Substitutions in a nanobody directed at a UPF0102 protein

A tyrosine projects from a helix of the target, the UPF0102 protein HMPREF3182_00320 from Negativicutes, offering both an aromatic ring for packing and a hydroxyl for hydrogen bonding. The binder, a 122-residue nanobody, is modelled over this helix and a nearby loop. All structures and outcomes here are computed predictions, plausible but untested by experiment.

Target sequence: MNTKLLGAYGEEIATTYLQQKKKYHILCRNYQTRTGEIDIIAQDKDILVFIEVKTRRSCTCGLPMEAVSLQKQRQITKTAICYLQAHEQWEMSCRFDVIEIFPLLPLNQQIHHIQHAFIPCF

Starting binder sequence: QLQLVESGGGLVQPGGSLRLSCEASGFTVSGKISGWYRQAPGKQRELVAFISAEDRANYADSVKGRFTISRDNAKNTVYLQMNSLRPEDTAIYYCATIGLPPDPSAPNYMYWGKGTPVTVSS

Here is the predicted structure of the unmutated complex.
Amino acid sequence: MNTKLLGAYGEEIATTYLQQKKKYHILCRNYQTRTGEIDIIAQDKDILVFIEVKTRRSCTCGLPMEAVSLQKQRQITKTAICYLQAHEQWEMSCRFDVIEIFPLLPLNQQIHHIQHAFIPCF
Amino acid sequence: QLQLVESGGGLVQPGGSLRLSCEASGFTVSGKISGWYRQAPGKQRELVAFISAEDRANYADSVKGRFTISRDNAKNTVYLQMNSLRPEDTAIYYCATIGLPPDPSAPNYMYWGKGTPVTVSS
């Protein structure tokens, strides 16, 4: 079982989807600080989007989308603030999205993009 | 007609090499995500390697250092160079390519080849 490769594959699908299908501008991938990591940082017109990518096996079909835990939301929020500070983008509107990738399903079912999946969590 | 055709499989001794080719017709592989999967008898199909839209290669741990994925956009072909082959590499190898056209009325697509068998045996 190669969960690391499948995760990298899922992130690549998500990045390509955002760039080619949604026409977001990809600013950064795998942004890391002491507070955590954000998988993808992109810009949708005037909105800065912080994106968590979740790769799932098809054998869990029928289950509702699992929410990002409060701990993970806090981690992403703190890391996003680090990004805003480092790039002096304090006045940008921001959004936190989740993309679920099901790489073993048919492609029309592989990509589930939840826009505005959570609000900043301190 | 849109298709992927794999070739280059066969019977090889342990320690030997094979080069698999995956030629696309009806669409281009440039700027897309392409991957090689394999399925051994009685096992689930597994991702072995993929190449990103930007030509970055990724590998399963079991093949890293022995397999190389590459793409030739002029020939519209994706390759898998397999060196130091082992009996456990015996499988049917499939290539796949994912397309995410920006036109929202155009469906996303994933094309699979029919597979090419590889047998590693003395």

Numbering runs sequentially along each chain and follows no antibody scheme. The tyrosine is target Y9, initially surrounded by binder I33, Y37, L47, F50 and I98. Farther along the helix, target K21 forms hydrogen bonds with the binder's CDR3 loop.

1. Predicted summary for P102->S: a neutral change. The CDR3 proline rests against target K23, whereas serine only grazes target Q20, K21 and K23. Target L107 also trades its contacts with binder N108 and M110 for one with Y109, and binder Y37 gains some packing. These shifts may offset one another, and the starting design is retained.

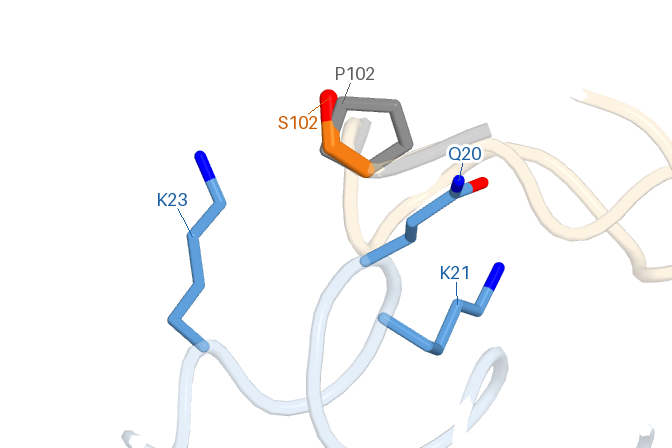
P102->S beside target Q20, K21 and K23, with the old side chain in gray, the new one in orange and target residues in blue. Throughout, dashed lines are the polar contacts of just the one model drawn; the text counts only contacts that most of the models share.

2. With L100->E, predicted binding comes out weaker than for the best design so far. This CDR3 leucine lies against target T16, Y17 and I111. The variant cannot be placed reliably, but a carboxylate would probably pay a price for shedding water in such a largely nonpolar patch.

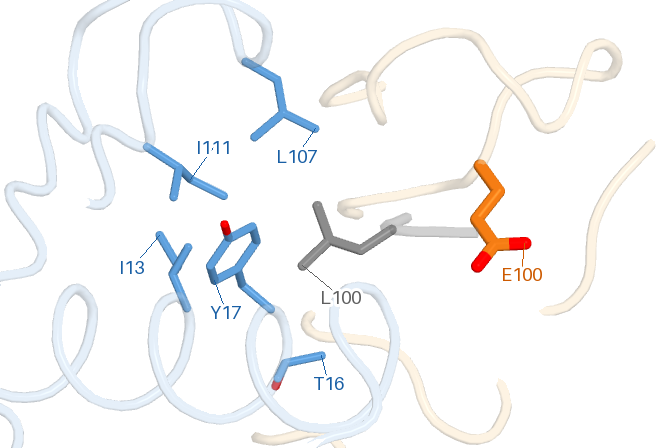
L100->E, laid onto the earlier pose, with target I13, T16, Y17, L107 and I111.

3. The computed affinity of the F50->L/L100->Q variant, set against the best design so far, comes out far behind. Binder F50 in CDR2 spans target L5, A8, Y9 and E12. Leucine offers less surface there, while glutamine makes binder position 100 polar. No dependable pose emerges, and either substitution could be responsible.

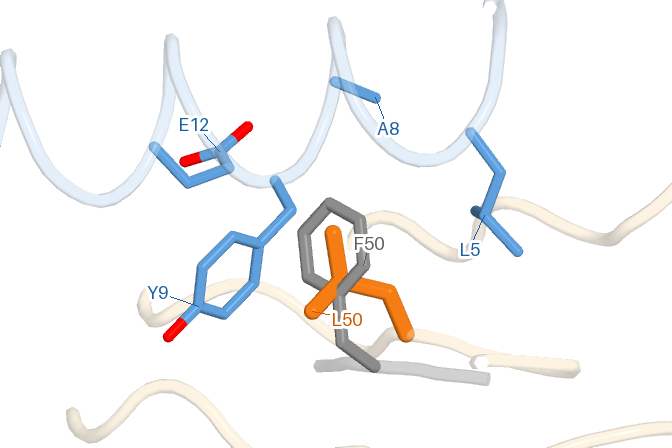
F50->L with target L5, A8, Y9 and E12.

4. Modelled binding with I33->N worsens sharply. The CDR1 isoleucine fits against target Y9, E12, I13 and T16, and without it the binder's placement becomes uncertain. A likely reason is that asparagine both removes hydrocarbon surface and introduces an amide that needs hydrogen-bond partners.

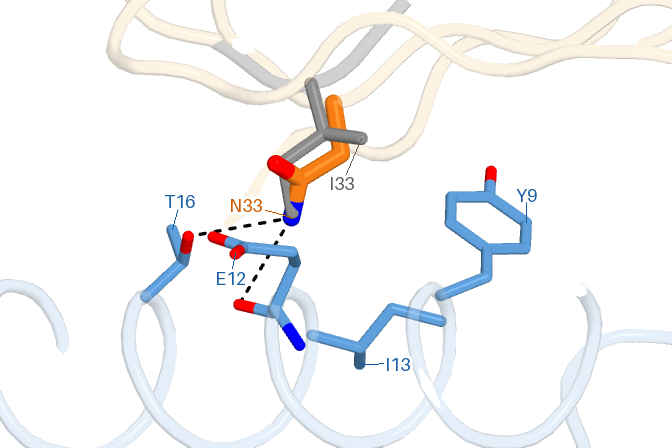
I33->N with target Y9, E12, I13 and T16.

5. Provided I33->A is present, the binder's hold on the target is expected to loosen. Alanine is probably too short to cover the same stretch of helix, although no firm pose confirms this. The loss is smaller than with asparagine, suggesting that a gap here costs less than a buried polar group.

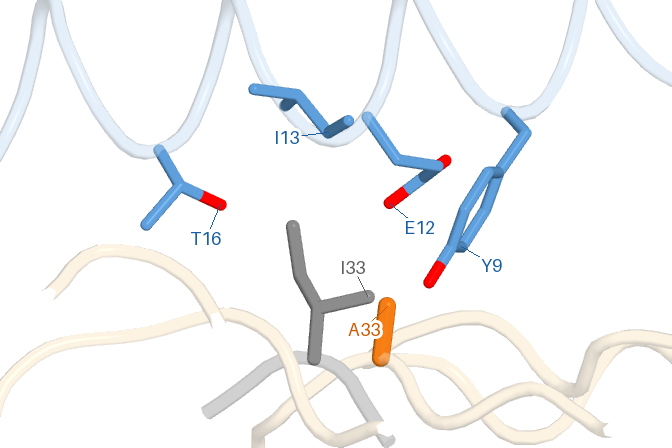
I33->A beside target Y9, E12, I13 and T16.

6. Predicted summary for I33->F/Y59->F/P107->N: a large setback. Binder Y59 and P107 only brush target L5 and K21, respectively, while binder I33 is closely engaged. A phenyl ring might crowd the helix, but the variant has no clear pose and the three effects cannot be separated.

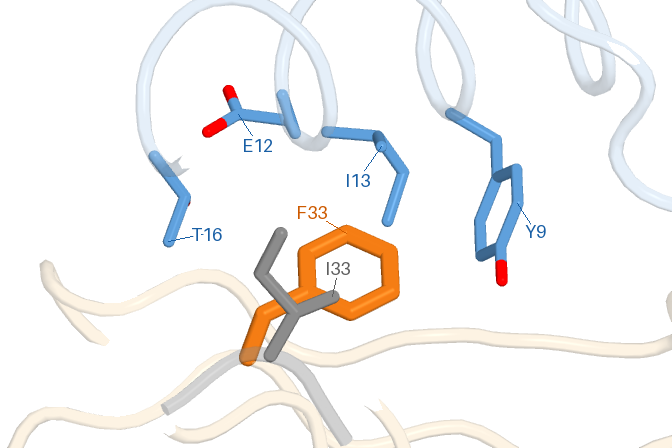
I33->F with target Y9, E12, I13 and T16.

7. With R56->H/I98->F, computed binding comes out far weaker than for the best design so far. Binder R56 lies near target R29, so histidine could ease a repulsion. Binder I98 in CDR3 nestles among target Y9, I13 and L107, where phenylalanine may be too bulky. Without a trustworthy pose both ideas remain conjecture, and the starting design still stands.

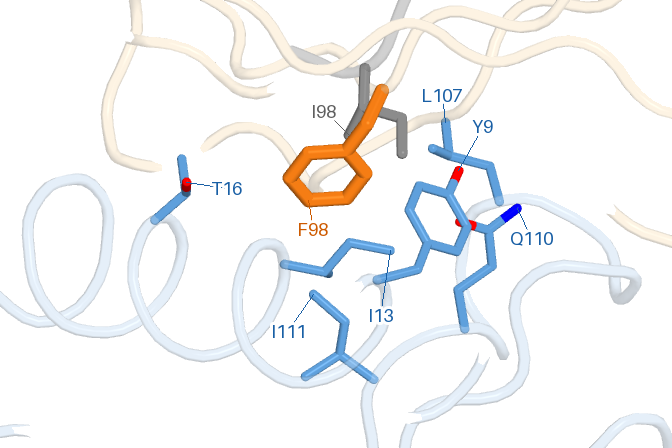
I98->F among target Y9, I13, T16, L107, Q110 and I111.

8. The predicted affinity of the G31->N variant comes out ahead of the best design so far. Glycine and asparagine at this CDR1 position make the same backbone hydrogen bond to target Q20, so the contacts do not explain the gain. The substitution is carried forward.

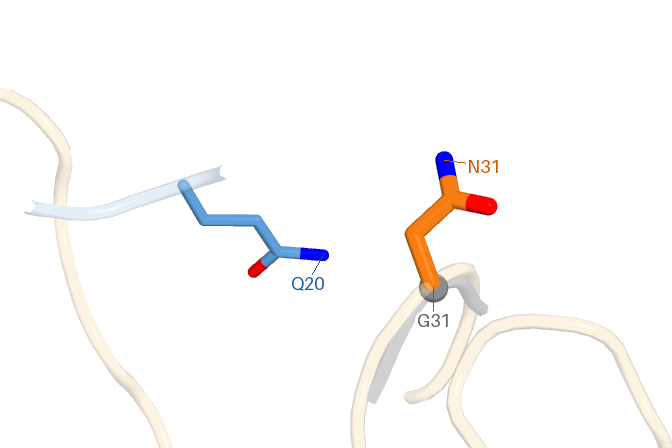
G31->N beside target Q20.

9. Modelled binding with I33->M/Y59->V/D103->P worsens greatly. Binder Y59 and D103 make only glancing contact with target L5 and K21, respectively. Methionine keeps binder position 33 nonpolar but replaces a compact, branched side chain with a flexible one. Shape may therefore matter, though the pose is unresolved and the other substitutions may contribute.

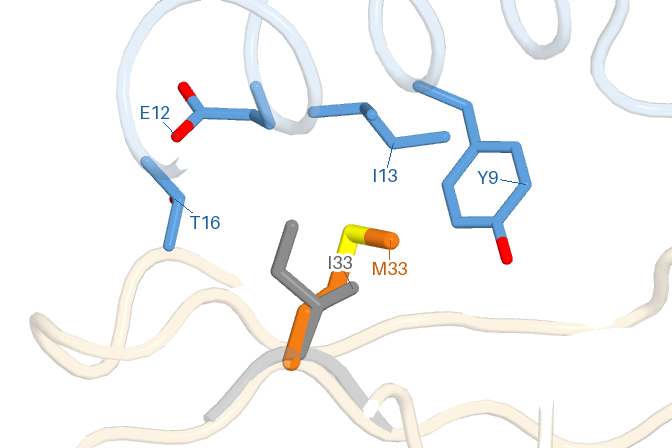
I33->M, laid onto the earlier pose, with target Y9, E12, I13 and T16.

10. Provided P102->S/N108->D is present, the binder's hold is predicted to tighten. At CDR3 position 108, a hydrogen bond to target K21 becomes a salt bridge, and packing against target L107 persists. Binder S102 meets target K21 and K23, while binder A106 loses its backbone hydrogen bond to K21. Since serine alone is neutral in trial 1, the new charge pair is the likelier cause, although aspartate is not tested alone. Both substitutions are kept.

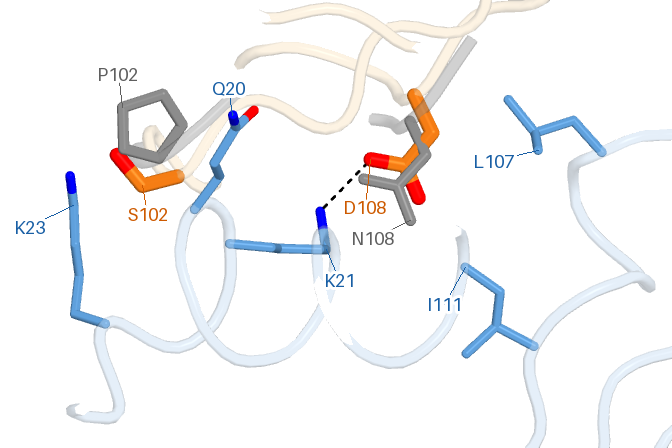
P102->S/N108->D with target Q20, K21, K23, L107 and I111.

11. Predicted summary for A57->P: a neutral change. Neither alanine nor proline at this CDR2 position makes lasting contact with the target, which fits the lack of effect. Alanine stays.

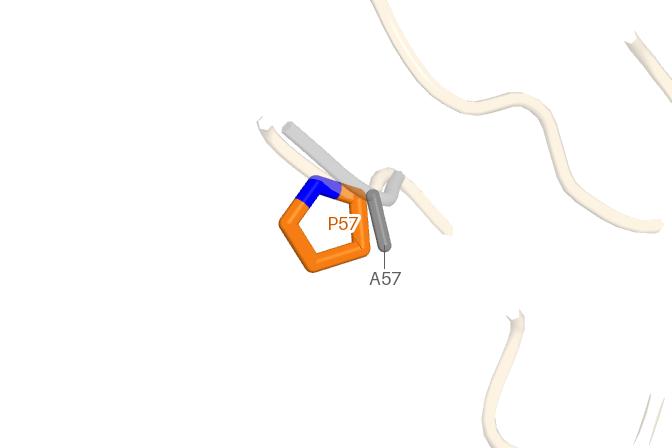
A57->P, with no target residue close enough to be drawn.

12. With N58->Y/A106->V/Y109->K, modelled binding comes out stronger than for the best design so far. Binder N58 in CDR2 scarcely reaches target L5 and A8, whereas tyrosine lies against target A8 and E12 and forms a hydrogen bond to E12. Binder position 106 still lacks a steady contact, and 109 still skims target L107. The contacts point to the tyrosine, but the trial does not isolate it. All three are carried forward.

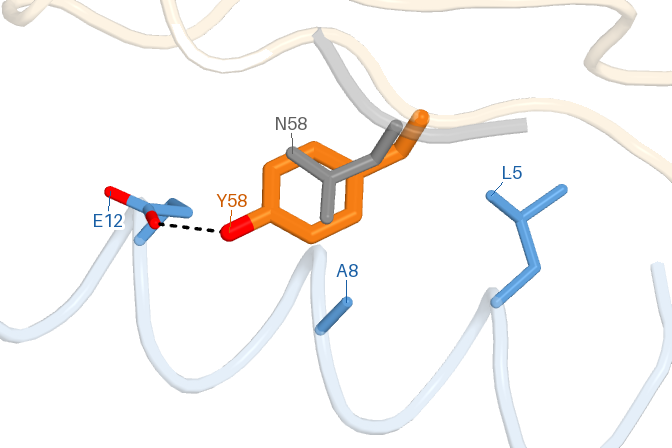
N58->Y with target L5, A8 and E12.

13. The computed affinity of the F50->I/L100->T/M110->V variant falls far behind that of the best design so far. Beforehand, binder F50 covers the start of the helix, L100 contacts target T16, Y17, L107 and I111, and binder M110 leans on target L107. Each replacement is smaller, so lost packing is plausible, though there is no reliable pose to inspect.

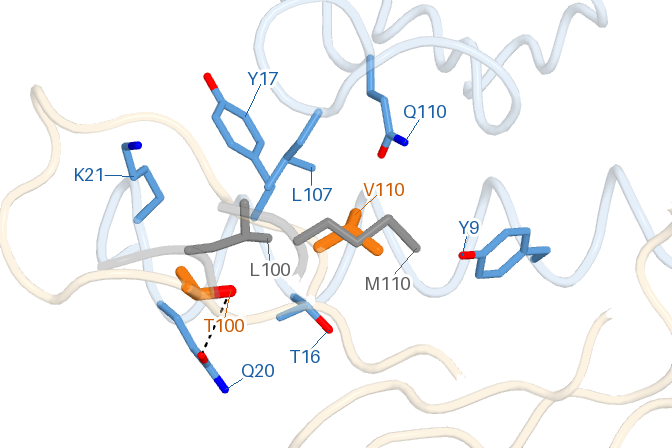
L100->T/M110->V with target residues including T16, Y17, K21 and L107.

14. Predicted binding with I98->L/L100->V worsens steeply. Binder L98 keeps target I13 but loses Y9 and L107. Binder V100 gives up all four of the leucine's partners and meets target K21 instead, while binder P101 loses its backbone hydrogen bond to that lysine. Added contacts from binder I33 and Y37 to target Y9 do not compensate. Both replacements are nonpolar, which suggests that this patch also demands a particular shape.

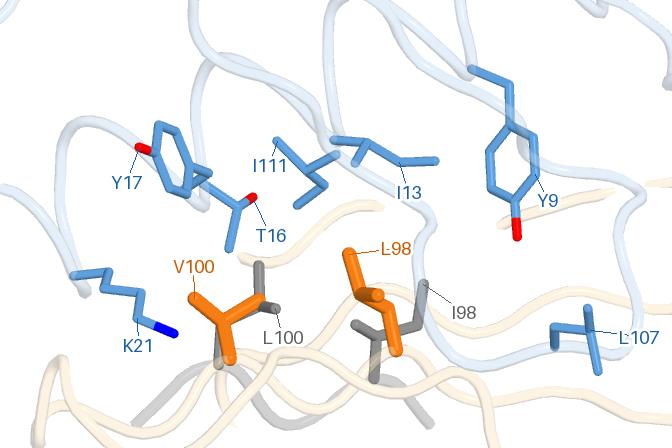
I98->L/L100->V with target Y9, I13, T16, Y17, K21, L107 and I111.

15. Provided Y59->F/I98->T/S102->D is present, the binder's hold is expected to loosen greatly. Binder position 59 remains marginal, while T98 retains only target I13. Binder D102 loses the serine's packing against target K21 and forms no salt bridge, so a nearby negative charge does not guarantee pairing. Binder P101 also loses its hydrogen bond to K21, and binder M110 its packing against target L107. Any of these losses may contribute.

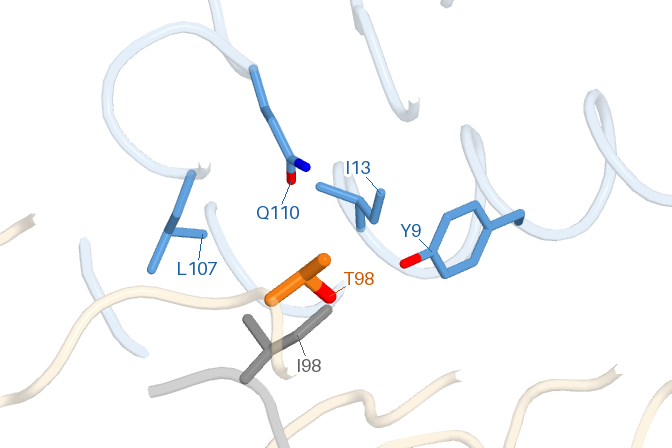
I98->T with target Y9, I13, L107 and Q110.

16. Predicted summary for I33->T/F50->Y/D108->T: a large setback. The binder adopts a different pose, in which T33 and Y50 leave the helix for target F122. Binder T108, lacking the salt bridge to target K21, meets target C94 and P120. These contacts probably reflect the loss of the original fit more than a useful second site.

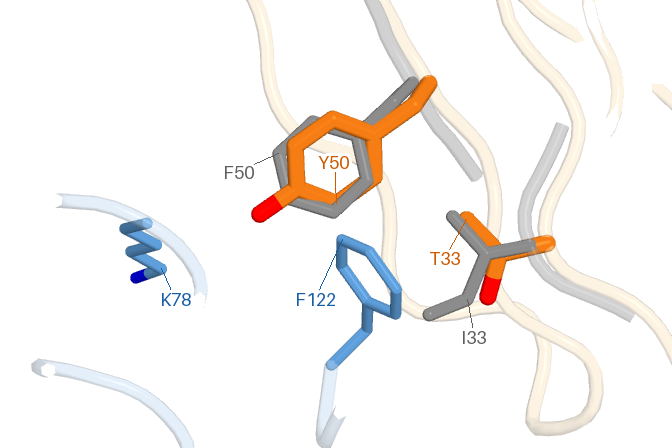
I33->T/F50->Y, with the old binder laid onto the new pose, near target K78 and F122.

The best design overall comes from trial 12. It carries G31->N/N58->Y/P102->S/A106->V/N108->D/Y109->K, has a confidently modelled interface and is predicted to bind far better than the start.

Final binder sequence: QLQLVESGGGLVQPGGSLRLSCEASGFTVSNKISGWYRQAPGKQRELVAFISAEDRAYYADSVKGRFTISRDNAKNTVYLQMNSLRPEDTAIYYCATIGLPSDPSVPDKMYWGKGTPVTVSS

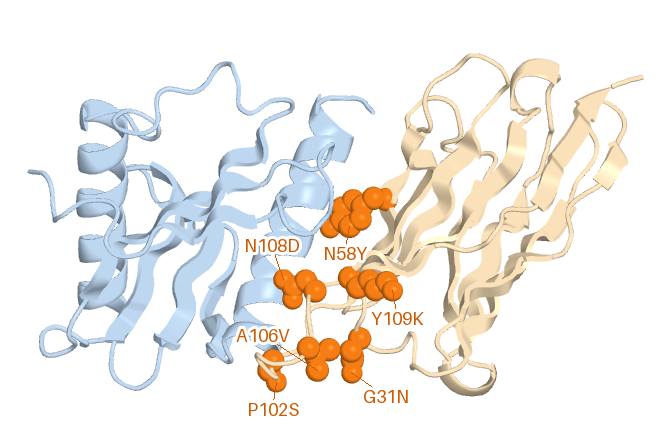
The final complex, with the target in pale blue, the binder in pale orange and side chains that differ from the start as orange spheres.

Against this target, the predictions favor a closely fitted nonpolar core. Binder F50 and I33 supply an aromatic ring and a branched aliphatic side chain along the helix from target L5 to I13. Binder I98 and L100 bridge the helix and target L107, with binder M110 alongside.

Around this core, the favored designs have aspartate at binder position 108 to pair with target K21 and tyrosine at 58 to reach target E12, each introduced together with other substitutions. They also have asparagine at 31, and they preserve the backbone hydrogen bonds from binder positions 31 and 101 to target Q20 and K21.

The predictions most directly disfavor a small or polar side chain at binder position 33 and a negative charge at 100. Even conservative exchanges in the core deserve caution, since every variant that alters I33, F50, I98 or L100 is predicted to bind less well.